The target is a bacterial thioredoxin: MSAAGSSETSGSSTVAVTDDSFSQDVLSSSTPVLVDFWATWCGPCKMVAPVLEEIAAEKAGALTVAKLDVDENPATARDFQVVSIPTMILFKDGEPVKRIVGAKGKAALLRELSDIV

The starting design is a 70-residue minibinder: QSMREFFLDNFMRERPEMPSYYAENKAEYLRIKRLVDQGRVSELSDEQWEIFTLVNWYEKYEKLEAARQQ

This is the structural model for those sequences.
Amino acid sequence: MSAAGSSETSGSSTVAVTDDSFSQDVLSSSTPVLVDFWATWCGPCKMVAPVLEEIAAEKAGALTVAKLDVDENPATARDFQVVSIPTMILFKDGEPVKRIVGAKGKAALLRELSDIV
Amino acid sequence: QSMREFFLDNFMRERPEMPSYYAENKAEYLRIKRLVDQGRVSELSDEQWEIFTLVNWYEKYEKLEAARQQ
Repeated sequence: MSAAGSSETSGSSTVAVTDDSFSQDVLSSSTPVLVDFWATWCGPCKMVAPVLEEIAAEKAGALTVAKLDVDENPATARDFQVVSIPTMILFKDGEPVKRIVGAKGKAALLRELSDIV
Repeated sequence: QSMREFFLDNFMRERPEMPSYYAENKAEYLRIKRLVDQGRVSELSDEQWEIFTLVNWYEKYEKLEAARQQ
């Protein structure tokens, strides 16, 4: 293995999305997609990441959990007016239907999602 | 302006109360940070998640401002 394989998604239940893939992977998705807007320097973003992995695994098939790095993908962050992180936006049928601002534990996130997934 | 500077500047613009919030919550933040450093994030209450988030961001903003002055 040459290089840095450090960002592989093998064994992860969340998926990375980008400015280029957002329309196909999120807006055109047949399942609801919870998009986590995050950055590597954001401590609370890192604390919520394992919570999102648990939710993604538990709700596989009913919910997709996607992650968008705002440093690498500023256009989408701007398009959805993300002005603080972490921010999670739930998309259903191509529409943003819920916005969750700030890091929260698993029970709180599941409560936020309960009316839709 | 980087995305980091954008988010930190917006944070302070929207939350001018953070200096007093930090003063009131710094002791609890230090206790929470110890739990986080020990991998015990699942033990945090909703209020503790909020305290951690806001104070962590405020400290990052303070470091940004200190760097800007030098």

The site surrounds the target's redox-active WCGPC motif, which includes W41 and P44. The binder's first helix lies against target W41 and a mostly nonpolar patch that includes V70, P74 and the loop from V82 to I85. Its third helix runs from target W41 across P44 and M47 to the loop from A103 to G105 and the charged R111, while its second helix touches M47. All structures and outcomes described here are computational predictions, and none has been tested by experiment.

## Variant 1: F7W

Binder F7, in the first helix, nestles among target W41, V70, V82, V83, S84 and I85. F7W is predicted to be strongly unfavorable for binding. The tryptophan keeps most of these partners but loses I85, while binder M3 leaves target V70 and binder F6 leaves target V83. The larger ring probably fits poorly and displaces its neighbors.

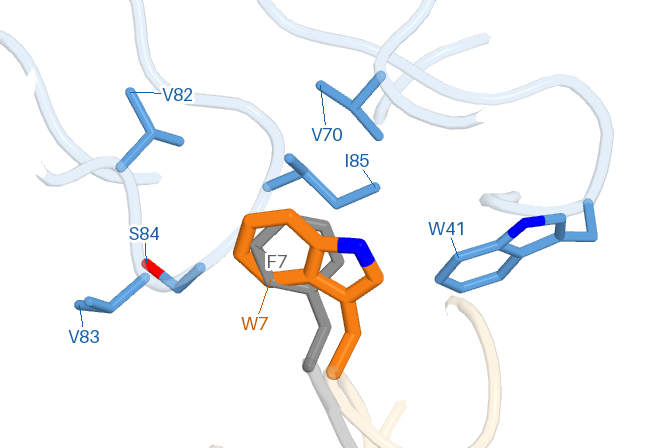
Binder F7W with target W41, V70 and V82 to I85, showing the old side chain in gray, the new one in orange and target residues in blue. Throughout, dashed lines are the polar contacts of just the one model drawn; the text follows the consensus of the predictions, so the two can differ.

## Variant 2: R4I

Binder R4, also in the first helix, rests against target W41. Predicted affinity following R4I turns out lower than that of the starting design. Isoleucine still meets W41, and binder K60 gains packing and a backbone hydrogen bond with that same target residue, so the contacts do not explain the decline.

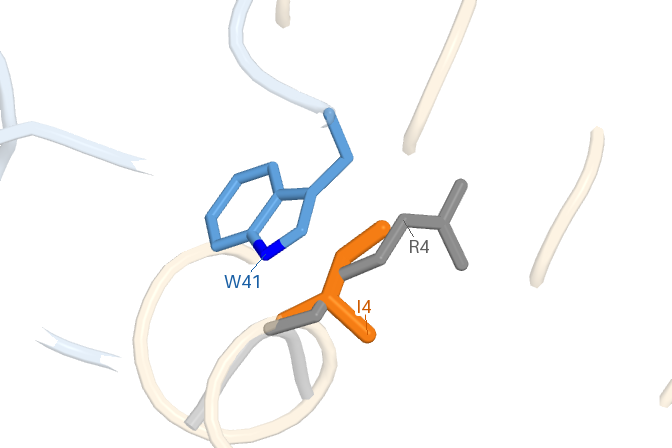
Binder R4I beside target W41.

## Variant 3: R4H and N10S

Binder R4 touches target W41, while N10, farther along the helix, lies against target V83 and hydrogen-bonds to its backbone. Should R4H and N10S be made together, recognition of the target is expected to deteriorate sharply. Histidine stays on W41, but the short serine hardly reaches V83. The loss cannot be assigned to either mutation alone.

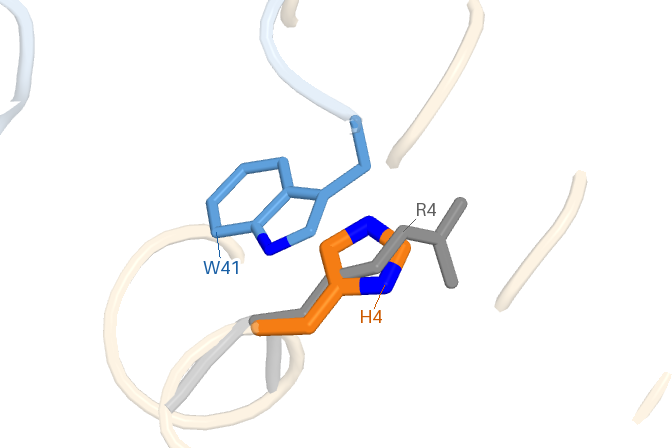
Binder R4H beside target W41.

## Variant 4: M3W and W49Q

Binder M3, in the first helix, contacts target V70, D71 and P74. Binder W49, in the third, spans target M47, V51, A103, K104 and G105. Checked in silico, M3W with W49Q looks like a major downgrade. The binder cannot be placed reliably on the target, so there are no new contacts to interpret, and the two effects cannot be separated here.

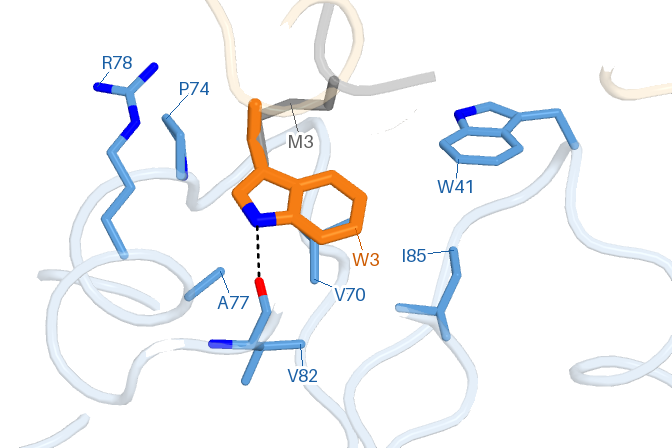
Binder M3W with target W41, V70, P74, A77, R78, V82 and I85.

## Variant 5: D46W

Binder D46, in the third helix, forms a salt bridge with target R111. Following D46W, the binder is predicted to hold the target far less tightly, and no dependable bound arrangement emerges. A bulky, neutral indole cannot replace the charge pairing, which may help to position this end of the helix.

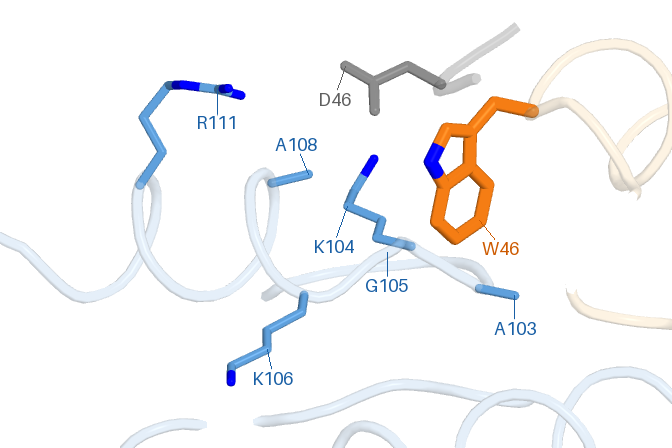
Binder D46W with target A103 to K106, A108 and R111.

## Variant 6: W49H

The indole of binder W49 bridges target M47 and V51 and the loop from A103 to G105. W49H is computed to be highly unfavorable for binding. Histidine retains M47, K104 and G105 but loses V51 and A103. Its smaller, more polar ring seems unable to cover this nonpolar surface.

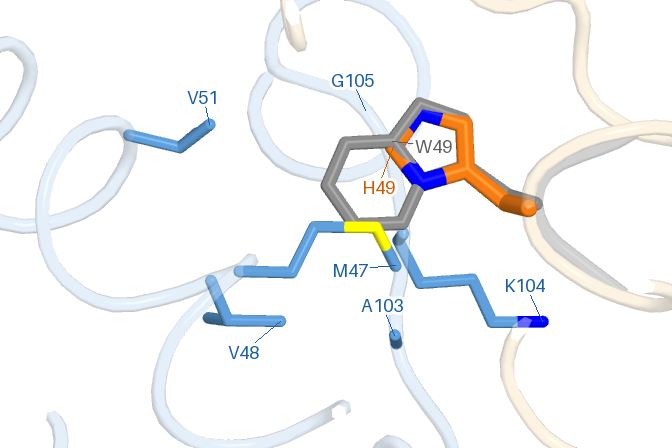
Binder W49H with target M47, V48, V51 and A103 to G105.

## Variant 7: W49Q

The same binder tryptophan, lying between the target's helix and loop, now becomes glutamine with M3 left intact. Modelled affinity following W49Q turns out much lower. At this position only the contact with target M47 survives. W49Q is thus damaging even without M3W, and both replacements of W49 suggest a need for a broad hydrophobic side chain. The starting design remains the best design so far.

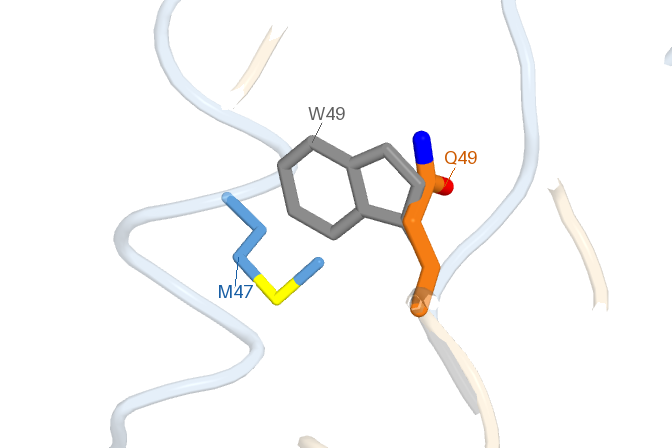
Binder W49Q near target M47, with the old binder superimposed on the new pose.

## Variant 8: V41I and K60E

Binder V41, in the loop before the third helix, only grazes target M47, and binder K60, within that helix, brushes target W41 and G43. Should V41I and K60E be made, recognition is predicted to improve. Isoleucine settles against M47, while glutamate remains at the fringe of W41. Binder L8 also gains contact with target W41, and binder W57 with target S84. Isoleucine's extra carbon may improve packing, but the charge reversal could contribute too. Both mutations are carried forward in the best design so far.

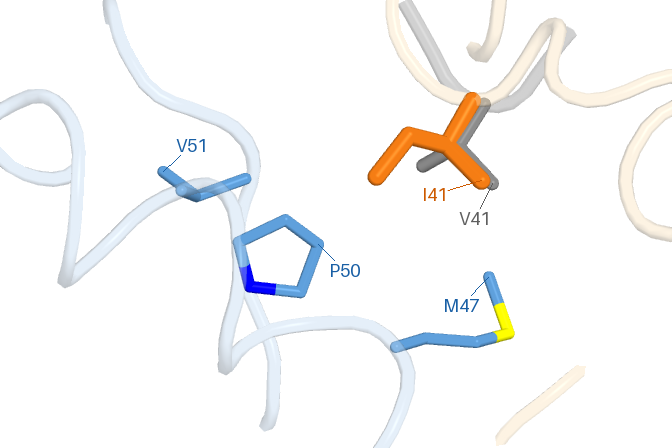
Binder V41I with target M47, P50 and V51.

## Variant 9: L44F

Binder L44, in the same loop, makes only glancing contact with target M47. In silico, L44F looks like a downgrade from the best design so far. The phenylalanine does lie against M47, so the added contact does not account for the result. Leucine stays.

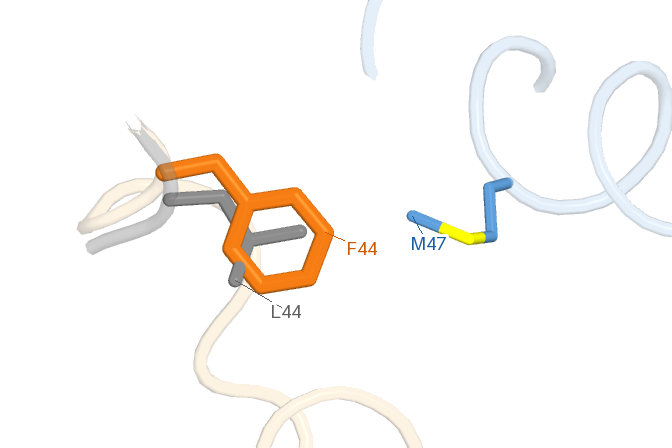
Binder L44F beside target M47.

## Variant 10: E60D

The newly introduced binder E60 is only just within reach of target W41. Following E60D, the binder is expected to bind about as tightly as the best design so far. Aspartate is similarly peripheral. Binder M3 trades target P74 for D71, and binder L8 leaves target W41. The length of the acidic side chain appears to matter little, and E60 is kept.

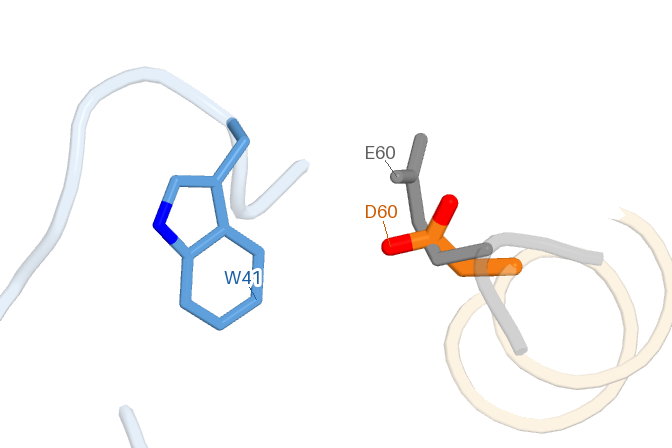
Binder E60D beside target W41.

## Variant 11: F7I

Binder F7 occupies the patch formed by target W41, V70 and V82 to I85. F7I is predicted to be unfavorable for binding. Isoleucine reaches W41, V83 and I85 but gives up V70, V82 and S84. Since tryptophan also fares poorly, hydrophobicity alone seems insufficient, and the size and flat shape of phenylalanine probably matter.

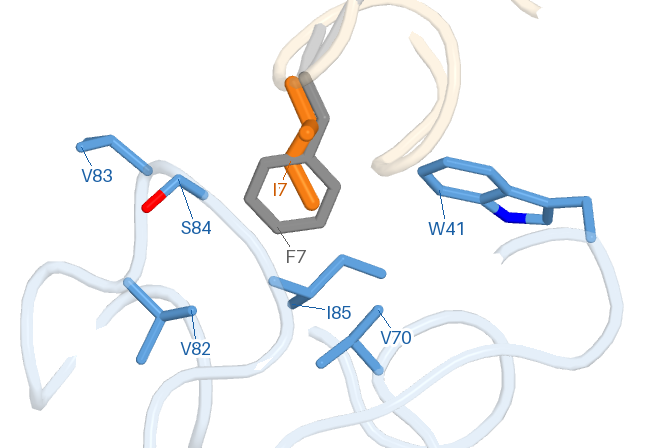
Binder F7I with target W41, V70 and V82 to I85.

## Variant 12: T53D

Binder T53, in the third helix, sits against target P44. Computed affinity following T53D turns out higher. Aspartate keeps P44 and adds target G102 and A103, although binder L8 loses target W41 and binder W57 loses target S84. Reaching the loop may outweigh these losses, and the negative charge may suit a region that includes target K104, though no salt bridge appears. T53D joins V41I and K60E in the best design so far.

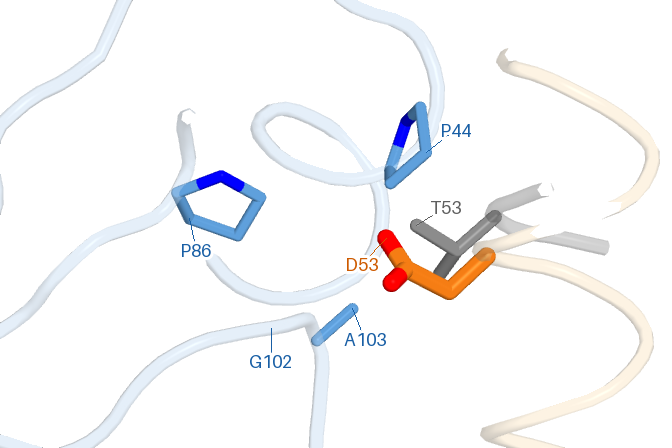
Binder T53D with target P44, P86, G102 and A103.

## Variant 13: D46E

Binder D46 pairs with target R111, and D46E lengthens its side chain by one methylene group. Checked computationally, the mutation looks like a downgrade. Glutamate preserves the salt bridge and adds contact with target A108, so no lost interaction explains the result. The shorter aspartate may form the pair at a smaller cost in flexibility.

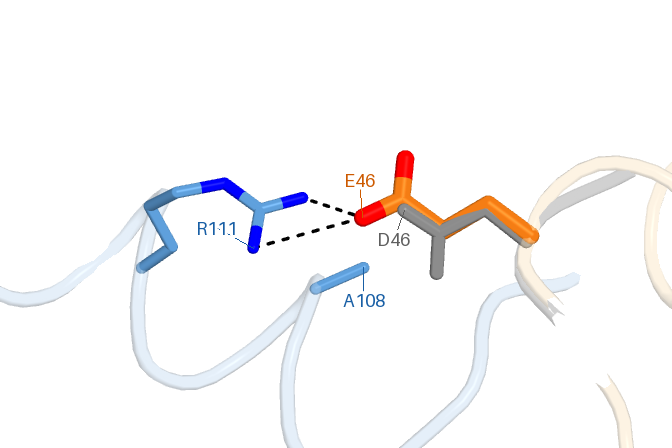
Binder D46E with target A108 and R111.

## Variant 14: D46E and F52I

The mutation opposite target R111 is now combined with one at binder F52, whose ring extends from the third helix over target P44 and M47. Following D46E and F52I, the binder is predicted to bind far less tightly than the best design so far. Glutamate again meets target A108 and R111. Isoleucine keeps only M47, and binder W57 also loses target P44. The drop exceeds that for D46E alone, suggesting that F52I adds a penalty in this pairing, perhaps by uncovering the proline.

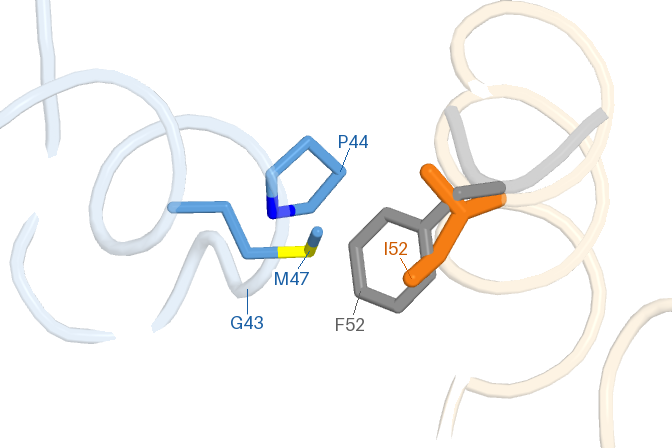
Binder F52I with target G43, P44 and M47.

## Variant 15: R4Y

Binder R4 lies against the indole of target W41. Following R4Y, the binder is expected to hold the target about as tightly as before. Tyrosine maintains the contact. Its ring may substitute for arginine's flat, far-reaching guanidinium group in a way that the short, branched isoleucine cannot. R4 is retained.

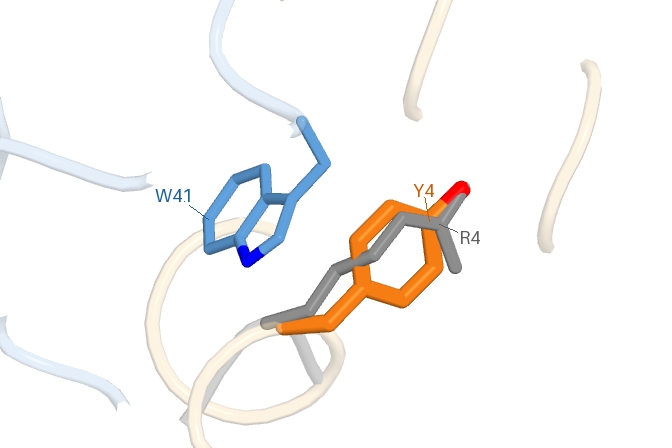
Binder R4Y beside target W41.

## Variant 16: N10E

Binder N10 hydrogen-bonds to the backbone of target V83. N10E is predicted to be roughly neutral for binding. Glutamate loses the bond and scarcely contacts V83. The bond therefore seems dispensable in this design, which cautions against blaming its loss alone for the result of R4H with N10S. N10 is kept.

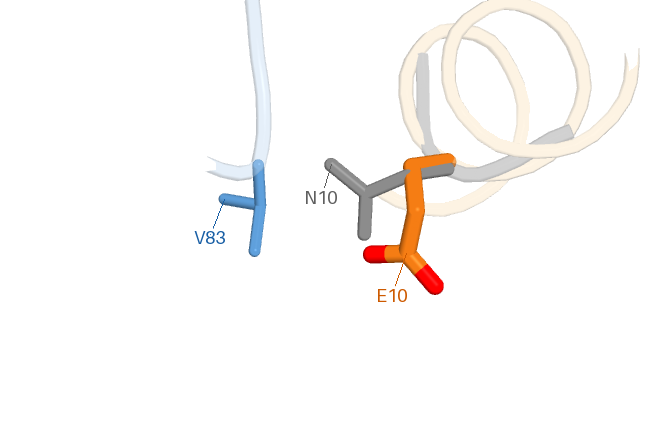
Binder N10E beside target V83.

## Variant 17: W57T

Binder W57, in the third helix, contacts target W41, P44 and I85 and hydrogen-bonds to the I85 backbone. Predicted affinity following W57T turns out higher. Threonine only skims P44, binder L8 regains target W41, and binder I41 loses its packing against target M47. These contacts do not readily explain the gain, although removing a bulky ring might let the helices settle more comfortably. W57T is carried forward.

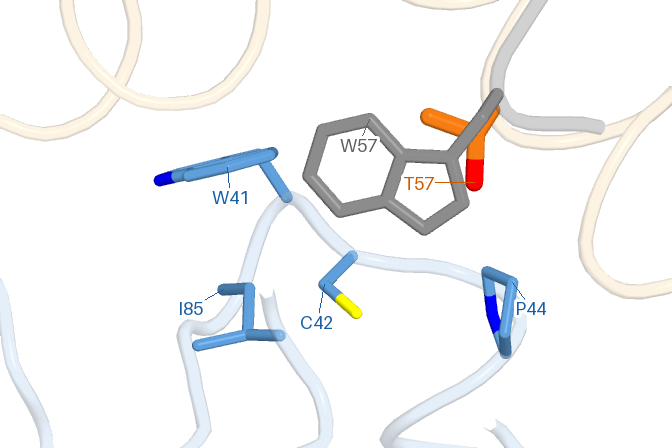
Binder W57T with target W41, C42, P44 and I85.

## The resulting design

The best design overall carries V41I, T53D, W57T and K60E, and is predicted to be a far better binder than the starting design.

Its sequence is: QSMREFFLDNFMRERPEMPSYYAENKAEYLRIKRLVDQGRISELSDEQWEIFDLVNTYEEYEKLEAARQQ

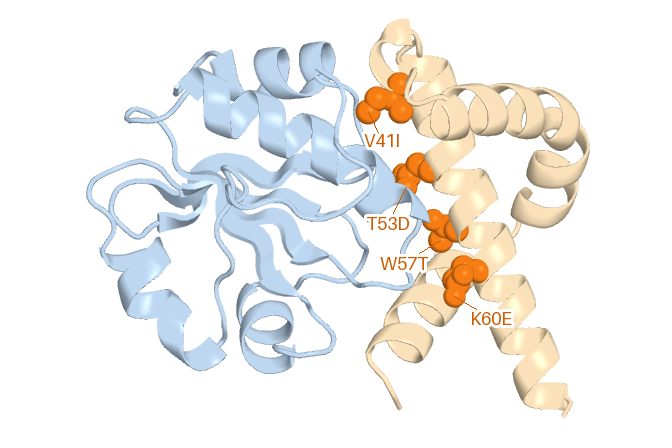
The whole final complex, with the target in pale blue, the binder in pale orange and the side chains that differ from the start as orange spheres.

The predictions favor a binder with two aromatic anchors: F7 in the patch between target W41, V70 and V82 to I85, and W49 across target M47, V48, V51 and A103 to G105. Between them, binder F52 covers target P44 and M47, and its ring appears worth keeping. Aspartate is the preferred residue among those tried at binder position 46, where it pairs with target R111, and at position 53, where it reaches from target P44 to G102 and A103.

Around this core, the predictions favor threonine over tryptophan at binder position 57, and I41 with E60 as a pair. They tolerate arginine or tyrosine at binder position 4, asparagine or glutamate at 10, and either acid at 60. They argue against enlarging or removing the ring of F7, making W49 smaller and more polar, lengthening D46, or placing isoleucine at 4 or phenylalanine at 44. On this target, added contact alone is a poor guide to predicted affinity.